# Fitting an antibody to a YCII-related domain

The binder covers a helical stretch of its target, the loop that follows, the amino terminus and a short piece of strand. The target is a YCII-related domain-containing protein from Solirubrobacterales, and the binder is an antibody Fv. All structures and binding changes here are computed predictions, unconfirmed by measurement.

Target sequence: MPSFLFSFRAPRDYAPTADTRADWNGFFQGLSPHLEDIGNPIFSRQSVGETGGATVLGGYTLINAGSLEEARELAAGCPLVTRGGGVEIGEITPLSEMPGATRAGSQTTTA

Starting binder: VH: QVQLVQSGAEVKKPGSSVKVSCKASGYTFSNNVSHWVRQAPGQGLEWIGYIFSIFDSTEYNQKFKDKATITADESTNTAYMELSSLRSEDTAVYYCARKHLGPFYWGQGTLVTVSS VL: DIQMTQSPSTLSASVGDRVTITCSASSSVFAVHWYQQKPGKAPKLLIYTTDKLASGVPARFSGSGSGTEFTLTISSLQPDDFATYYCHQNYNFRWTFGQGTKVEVK

Computed backbone of the complex, before any changes:
Amino acid sequence: MPSFLFSFRAPRDYAPTADTRADWNGFFQGLSPHLEDIGNPIFSRQSVGETGGATVLGGYTLINAGSLEEARELAAGCPLVTRGGGVEIGEITPLSEMPGATRAGSQTTTA
Amino acid sequence: QVQLVQSGAEVKKPGSSVKVSCKASGYTFSNNVSHWVRQAPGQGLEWIGYIFSIFDSTEYNQKFKDKATITADESTNTAYMELSSLRSEDTAVYYCARKHLGPFYWGQGTLVTVSS
Amino acid sequence: DIQMTQSPSTLSASVGDRVTITCSASSSVFAVHWYQQKPGKAPKLLIYTTDKLASGVPARFSGSGSGTEFTLTISSLQPDDFATYYCHQNYNFRWTFGQGTKVEVK
């Protein structure tokens, strides 16, 4: 079962309210069968290199799904999507499945 | 390592109440979905409810909604379950459980015995 | 709530036997989890998310299934495997368990 990272991208002016808390609660309830790790909010951040943009890192969640498309469909319910933010979704590649990791384990190409 | 440590066994009279604690320890206490499960002697596992404390959200199995009250104290990484109006059929082992990095972790269980 | 039904309720087996336990859900679920429990002890996670082996669980345990039908298999039963087994689902953080399957010595 593939694993995916949901990287939550918040607008810089994002502030929690009673409505946002209710929306997040509902989002995680719908994710519950897929949750590998509910993750954490991120309030303190710094950057090195090129990471800029209109949004900031706001938190993360790890999920299991059958495909990237299913993961995208699950992410569509994220409260940030309608509030100027969104979800950056990455399919997680286990180190054992890295390009060149099998027979040529001593010869590994890293991204 | 994640560990869930529950409070010790309790012997109670019918009509009284009991509060069981479940303290999480280890390298993380970041999410707060704590579940409670009971097992009466010789019986299977019954889900009681959960608390998602970061969102102040609780849900209960309908069977236990007038029996159990689940709370949490984030400052001490501790979840609580209070059982009220105890009856002999409330005699059971009570477990807390939570998910971390895929698997579910369970407390050691707290035996609550209700007898006159 | 989603009902989980295990079969069989009791299973008599000998060391070395292949053991299969089934769990049926009243409606489609994404995944189920499997636990082993011995008398006087907390449930021990064996399989999570249908087919993922928990840390320290022997490879003779495996899980499979989808939709409404799921199985736990023990490929060659060992003396340590005589126990009660439960399946579990977690839709909307609402948990339900199968009624349990006791695997006992023949």

H: and L: mark the binder's heavy and light chains, each numbered sequentially, while target residues have no prefix. Every mutant is made from and compared with the parent sequence, the best design so far.

## 1. H:Val33→His + L:Phe30→Leu

Q: H:Val33 grazes Ile38, while L:Phe30 lies against Met1, Pro33, His34 and Ala65. Would these mutations change binding?

A: Yes, it is predicted to be far weaker. No reliable pose emerges, so the new contacts are unknown, and neither mutation can be singled out.

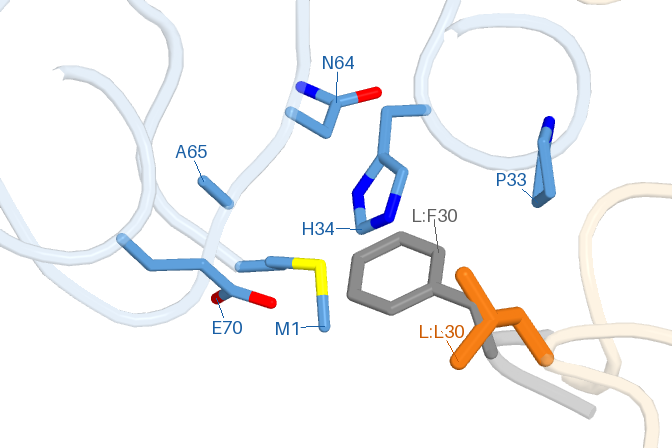
L:Phe30→Leu beside Met1, Pro33, His34 and Ala65, with the old side chain gray, the new one orange and target residues blue. Each close-up shows one of several predicted models, with close polar atoms joined by dashes; only those that persist from model to model count as bonds in the text.

## 2. H:Phe55→Thr + L:Phe93→Asn

Q: H:Phe55 covers Arg21, Trp24, Asn25 and Phe28. L:Phe93 contacts Phe28, Gln29, Ser32 and Leu35, and its backbone hydrogen-bonds to Ser32. Might this mutant bind more poorly?

A: Yes, much poorer binding is expected. The binder cannot be placed with confidence. Small polar groups probably cannot replace the rings' packing along the helix, though each mutation's share is unknown.

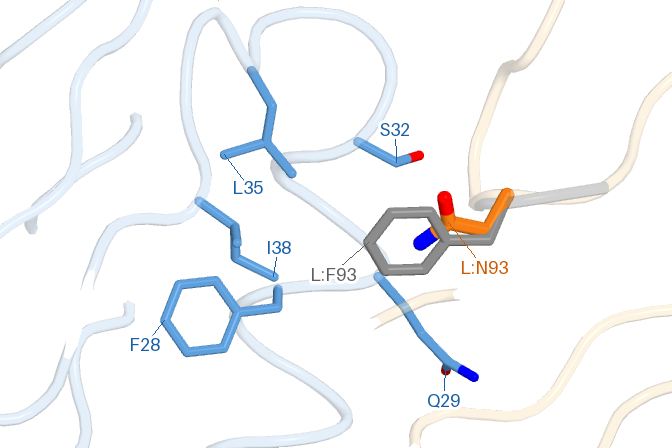
L:Phe93→Asn, laid onto the parent's pose, near Phe28, Gln29, Ser32 and Leu35.

## 3. L:Thr49→Leu

Q: L:Thr49, in CDR-L2, only just reaches Asn64 on the target's strand. In which direction does leucine push binding?

A: Sharply upward, by prediction. Leucine rests against Asn64, suggesting that its longer nonpolar side chain fills space threonine leaves open. The mutation joins the parent sequence.

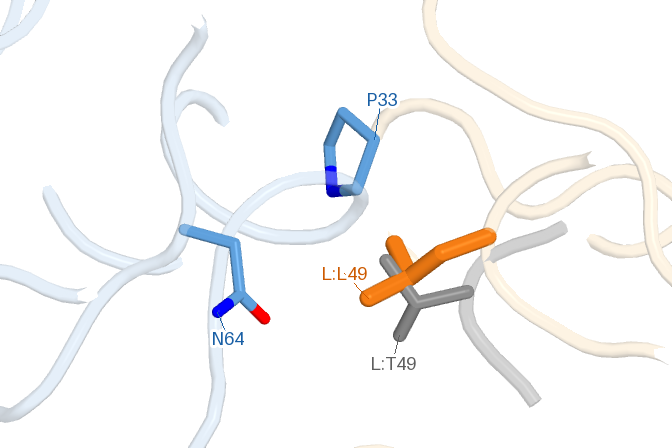
L:Thr49→Leu beside Pro33 and Asn64.

## 4. L:Asn92→Lys + L:Phe93→Asn

Q: Both CDR-L3 residues hydrogen-bond to Ser32 through their backbones, and L:Phe93 also covers the patch around Phe28 and Leu35. Would this mutant bind any differently?

A: Yes, far more weakly in the prediction, with no dependable pose. Losing the ring is a plausible cause, but lysine may contribute.

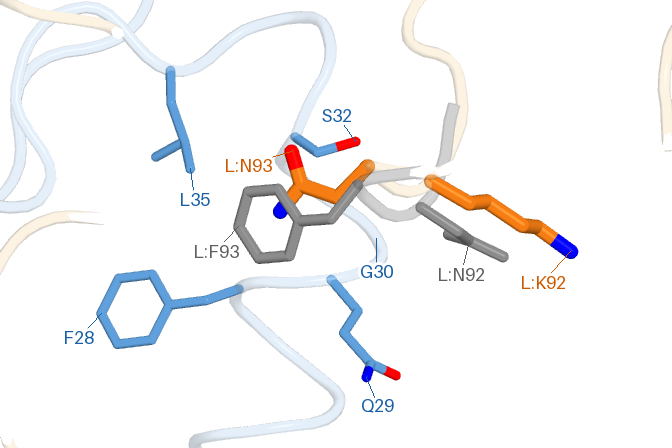
L:Asn92→Lys + L:Phe93→Asn, laid onto the parent's pose, near Phe28, Gln29, Ser32 and Leu35.

## 5. L:Phe30→Gln

Q: L:Phe30, in CDR-L1, now touches Asn64 as well as Met1, Pro33, His34 and Ala65. Might glutamine weaken binding?

A: Yes, a large loss is expected. The new contacts are uncertain, but a flexible polar amide probably suits this partly nonpolar patch less well than a broad ring.

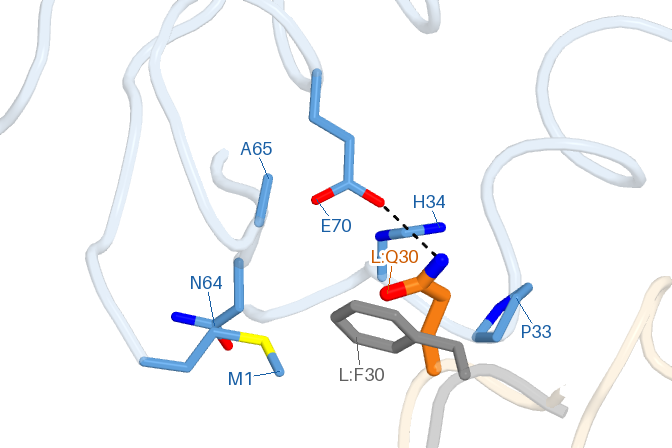
L:Phe30→Gln among Met1, Pro33, His34, Asn64 and Ala65.

## 6. H:Phe52→Tyr + L:Phe93→Val

Q: H:Phe52, in CDR-H2, sits against Phe28 and Ile38, and L:Phe93 also meets Phe28 and its neighbours. Which way does this pair move binding?

A: Steeply downward, as computed, leaving no trustworthy pose. Tyrosine may bring a hydroxyl into a greasy contact, or valine may be too short to cover the helix; the effects cannot be separated.

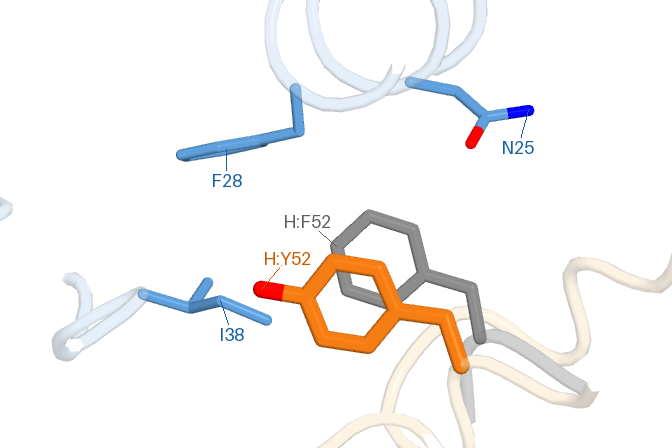
H:Phe52→Tyr, laid onto the parent's pose, near Asn25, Phe28 and Ile38.

## 7. H:Tyr50→Trp

Q: H:Tyr50, in CDR-H2, hydrogen-bonds to Gln29. Would tryptophan leave binding any different?

A: Yes, predicted binding is far weaker. Tryptophan leans on Gln29 without the hydrogen bond. L:Asn92 gains packing against Gln29, but H:Leu101 loses its backbone hydrogen bond with Glu36. Extra packing apparently cannot make up for tyrosine's well-placed hydroxyl.

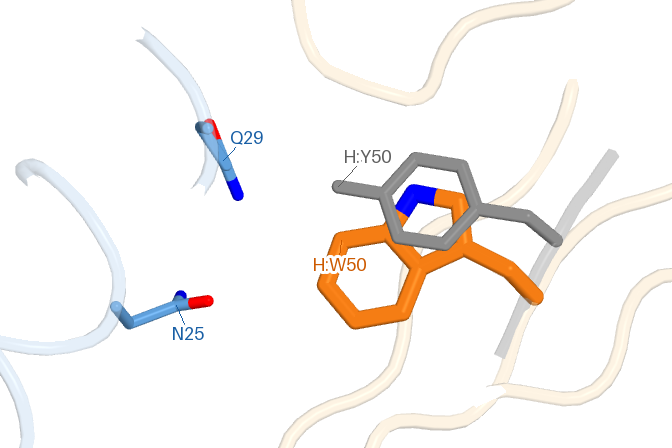
H:Tyr50→Trp beside Asn25 and Gln29.

## 8. H:Tyr50→Ser + H:Phe52→Pro

Q: H:Tyr50 bonds to Gln29, and H:Phe52 spans Phe28 and Ile38. Might this mutant bind less well?

A: Yes, it is expected to bind far less well, and its placement is uncertain. Serine is probably too short to reach Gln29, while proline removes an aromatic face and may bend CDR-H2. Either could be responsible.

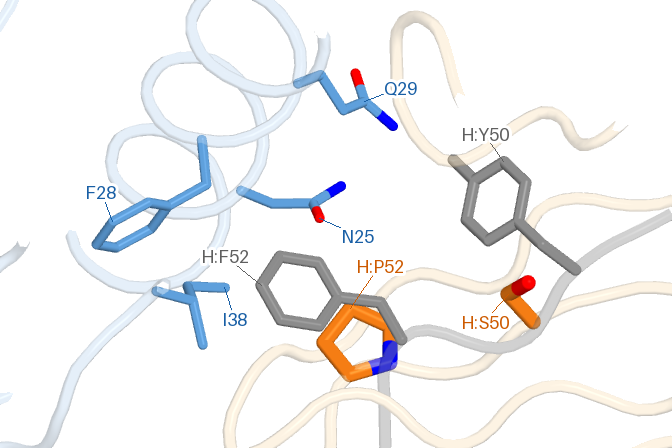
H:Tyr50→Ser + H:Phe52→Pro near Asn25, Phe28, Gln29 and Ile38.

## 9. L:Phe93→Ile

Q: L:Phe93 nestles among Phe28, Gln29, Ser32 and Leu35. In which direction does isoleucine push binding?

A: Far downward, in the prediction, with no convincing pose. This single mutation suggests that hydrophobicity is not enough here: the site seems to need a flat ring, perhaps to pair with the target's Phe28.

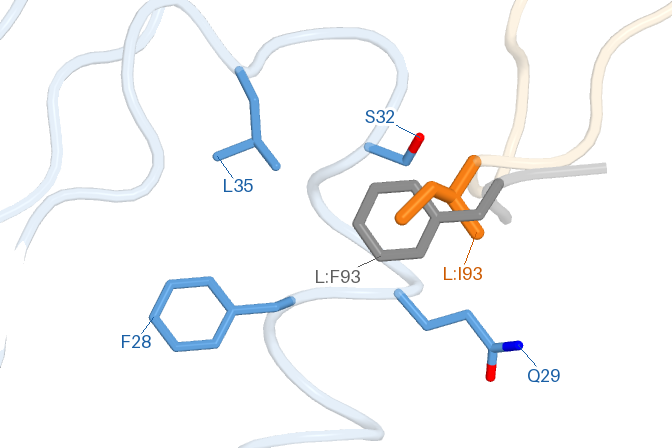
L:Phe93→Ile among Phe28, Gln29, Ser32 and Leu35.

## 10. L:Phe30→Leu

Q: L:Phe30 bridges Met1, Pro33, His34, Asn64 and Ala65. Would leucine on its own change binding?

A: Yes, modelled binding is much weaker, and the contacts cannot be resolved. Since both polar glutamine and nonpolar leucine fall short, the ring's size and shape probably matter.

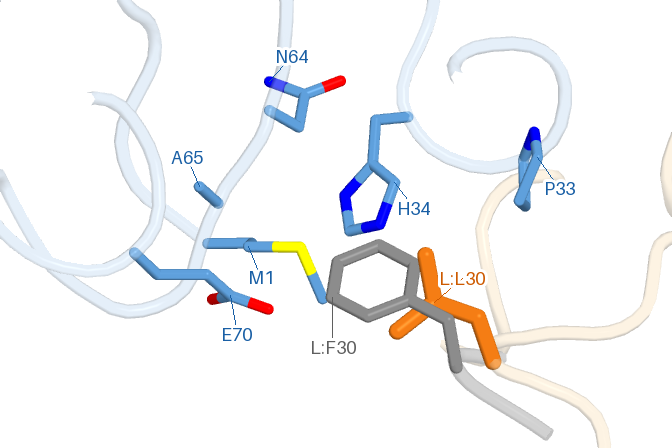
L:Phe30→Leu among Met1, Pro33, His34, Asn64 and Ala65.

## 11. H:Asp56→Gln + H:Glu59→Leu

Q: In CDR-H2, H:Asp56 brushes Arg21 and H:Glu59 brushes Gln29. Might this mutant bind more poorly?

A: Yes, far poorer binding is expected. H:Gln56 makes no lasting contact, and H:Leu59 still only skims Gln29. These contacts do not explain so large a loss, though removing negative charge near Arg21 may play a part.

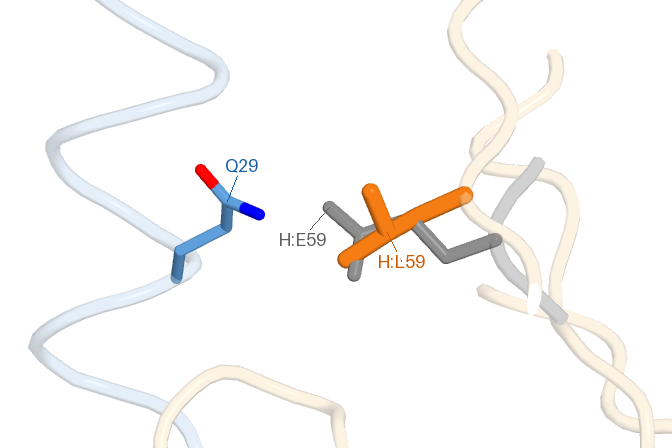
H:Glu59→Leu beside Gln29.

## 12. H:Ile54→Tyr + H:Phe104→Tyr

Q: H:Ile54, in CDR-H2, lightly touches Arg21 and Pro41, while H:Phe104, in CDR-H3, has no consistent target contact. Where does this pair take binding?

A: Upward, by prediction. H:Tyr54 settles against Pro41, H:Tyr104 still lacks a regular partner, and L:Asn90 gains a hydrogen bond to the Ser32 backbone. Aromatic rings pack well on proline, which may explain the gain, but neither mutation is tested alone. Both enter the parent sequence.

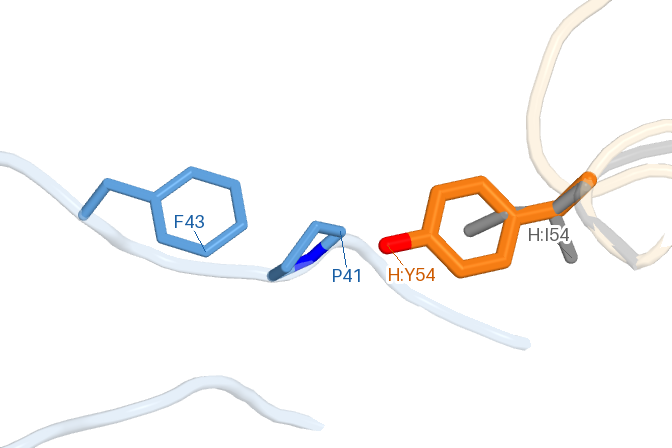
H:Ile54→Tyr beside Pro41 and Phe43.

## 13. H:Phe55→Leu + L:Phe93→Leu

Q: H:Phe55 covers the helix face from Arg21 to Phe28, and L:Phe93 continues from Phe28 to Leu35. Would leucines bind any differently?

A: Yes, far more weakly as modelled, without a settled pose. That fits the apparent need for a ring at L:93, so it says little about H:55 alone.

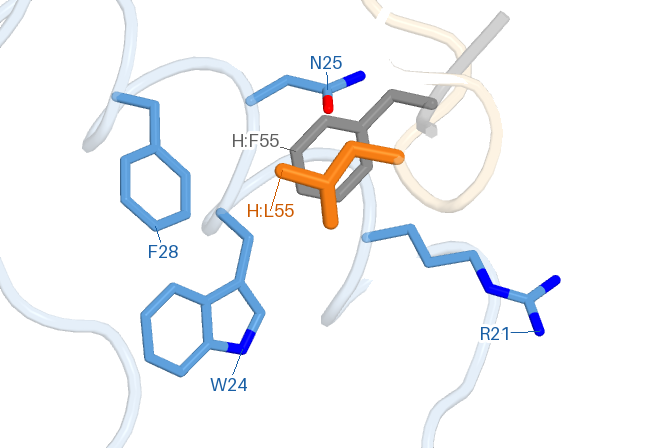
H:Phe55→Leu near Arg21, Trp24, Asn25 and Phe28.

## 14. H:Asn32→Ser + L:Asn90→Glu

Q: H:Asn32, in CDR-H1, grazes Ile38. L:Asn90, in CDR-L3, packs against and hydrogen-bonds to the target's Ser32. Might this mutant bind more poorly?

A: No, it is expected to bind better. H:Ser32 has no stable contact, and L:Glu90 keeps only the packing. In CDR-H3, H:Lys99 gains packing on Leu35, and H:His100 gains a backbone hydrogen bond with Ile38 and contact with Gly39, while H:Leu101 loses its backbone bond with Glu36. The benefit may therefore be indirect, through CDR-H3 resettling along the target's loop. Both mutations are carried forward, their separate roles unknown.

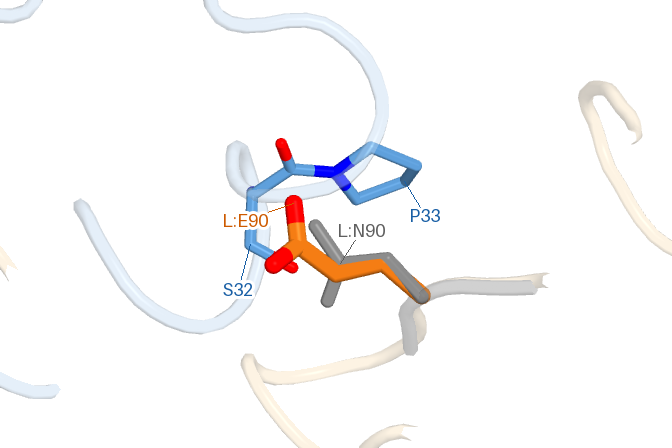
L:Asn90→Glu beside the target's Ser32 and Pro33.

## 15. L:Tyr91→Leu + L:Asn92→Thr

Q: L:Tyr91 skims the target's Ser32, while L:Asn92 rests on Gln29 and bonds to Ser32 through its backbone. In which direction does this pair push binding?

A: Downward, as computed. L:Leu91 meets Pro33, but L:Thr92 only brushes Gln29, Ser32 and Pro33. H:Lys99 and L:Glu90 gain hydrogen bonds to Ser32, and H:Leu101 regains its bond with Glu36, yet the CDR-H3 contacts gained in mutant 14 disappear. Losing those and the hold of L:Asn92 probably outweighs the gains.

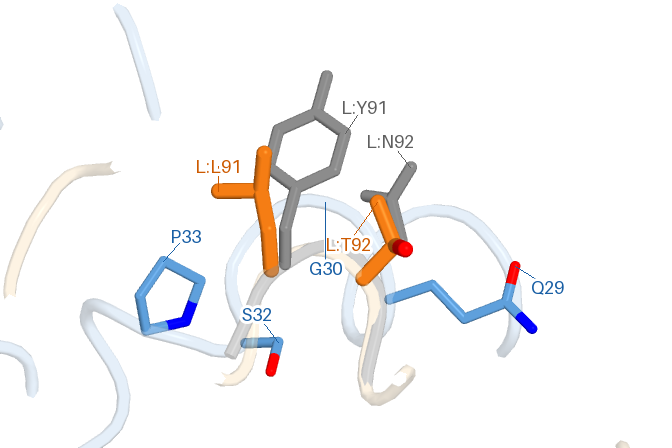
L:Tyr91→Leu + L:Asn92→Thr near Gln29, Gly30, Ser32 and Pro33.

## 16. H:Phe55→Tyr

Q: H:Phe55 now lies against Trp24, Asn25 and Phe28. Would tyrosine change binding?

A: No, predicted binding is essentially the same. Tyrosine keeps those contacts and adds Arg21, suggesting that the shared ring does the work and the hydroxyl adds little. The parent sequence keeps phenylalanine.

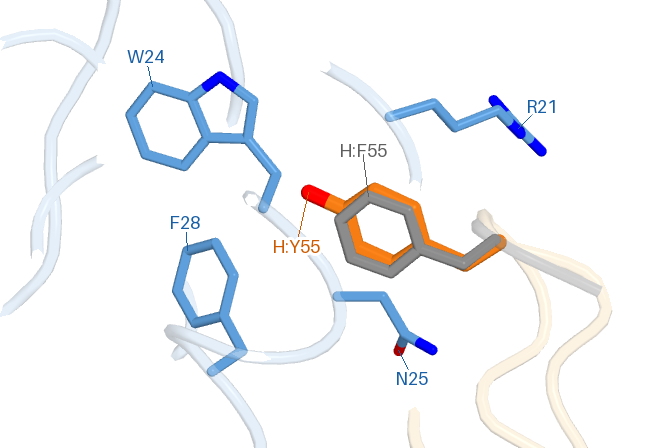
H:Phe55→Tyr near Arg21, Trp24, Asn25 and Phe28.

## What this target wants

The best design is mutant 14, predicted to bind far better than the start. It carries H:Asn32→Ser + H:Ile54→Tyr + H:Phe104→Tyr + L:Thr49→Leu + L:Asn90→Glu.

Final binder: VH: QVQLVQSGAEVKKPGSSVKVSCKASGYTFSNSVSHWVRQAPGQGLEWIGYIFSYFDSTEYNQKFKDKATITADESTNTAYMELSSLRSEDTAVYYCARKHLGPYYWGQGTLVTVSS VL: DIQMTQSPSTLSASVGDRVTITCSASSSVFAVHWYQQKPGKAPKLLIYLTDKLASGVPARFSGSGSGTEFTLTISSLQPDDFATYYCHQEYNFRWTFGQGTKVEVK

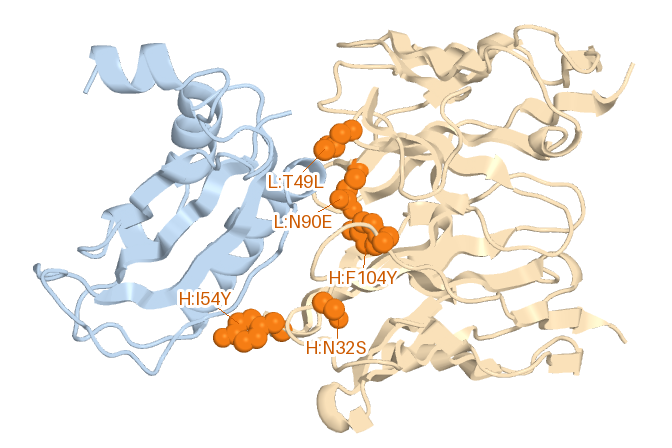
The final complex, with the target pale blue, the binder pale orange and side chains that differ from the start as orange spheres.

The predictions favor aromatic rings at the heart of the interface. The evidence is clearest for L:Phe93, against Phe28 and Leu35, and L:Phe30, against Met1, Pro33 and His34. H:Phe52 and H:Phe55 also flank Phe28, and tyrosine serves about equally at H:55.

Around these rings, the favored design keeps polar partners for the helix: H:Tyr50 and H:Glu59 for Gln29, H:Ser57 for Asn25, and the L:Asn92 backbone for Ser32. CDR-H3 hydrogen-bonds along the backbone of the target's loop. At the edges, the predictions favor larger side chains where contact is initially slight, namely leucine at L:49 and possibly tyrosine at H:54.

They argue against swapping the light chain's key rings for aliphatic or polar groups, putting tryptophan at H:50, removing the acids at H:56 and H:59 together, or pairing leucine at L:91 with threonine at L:92.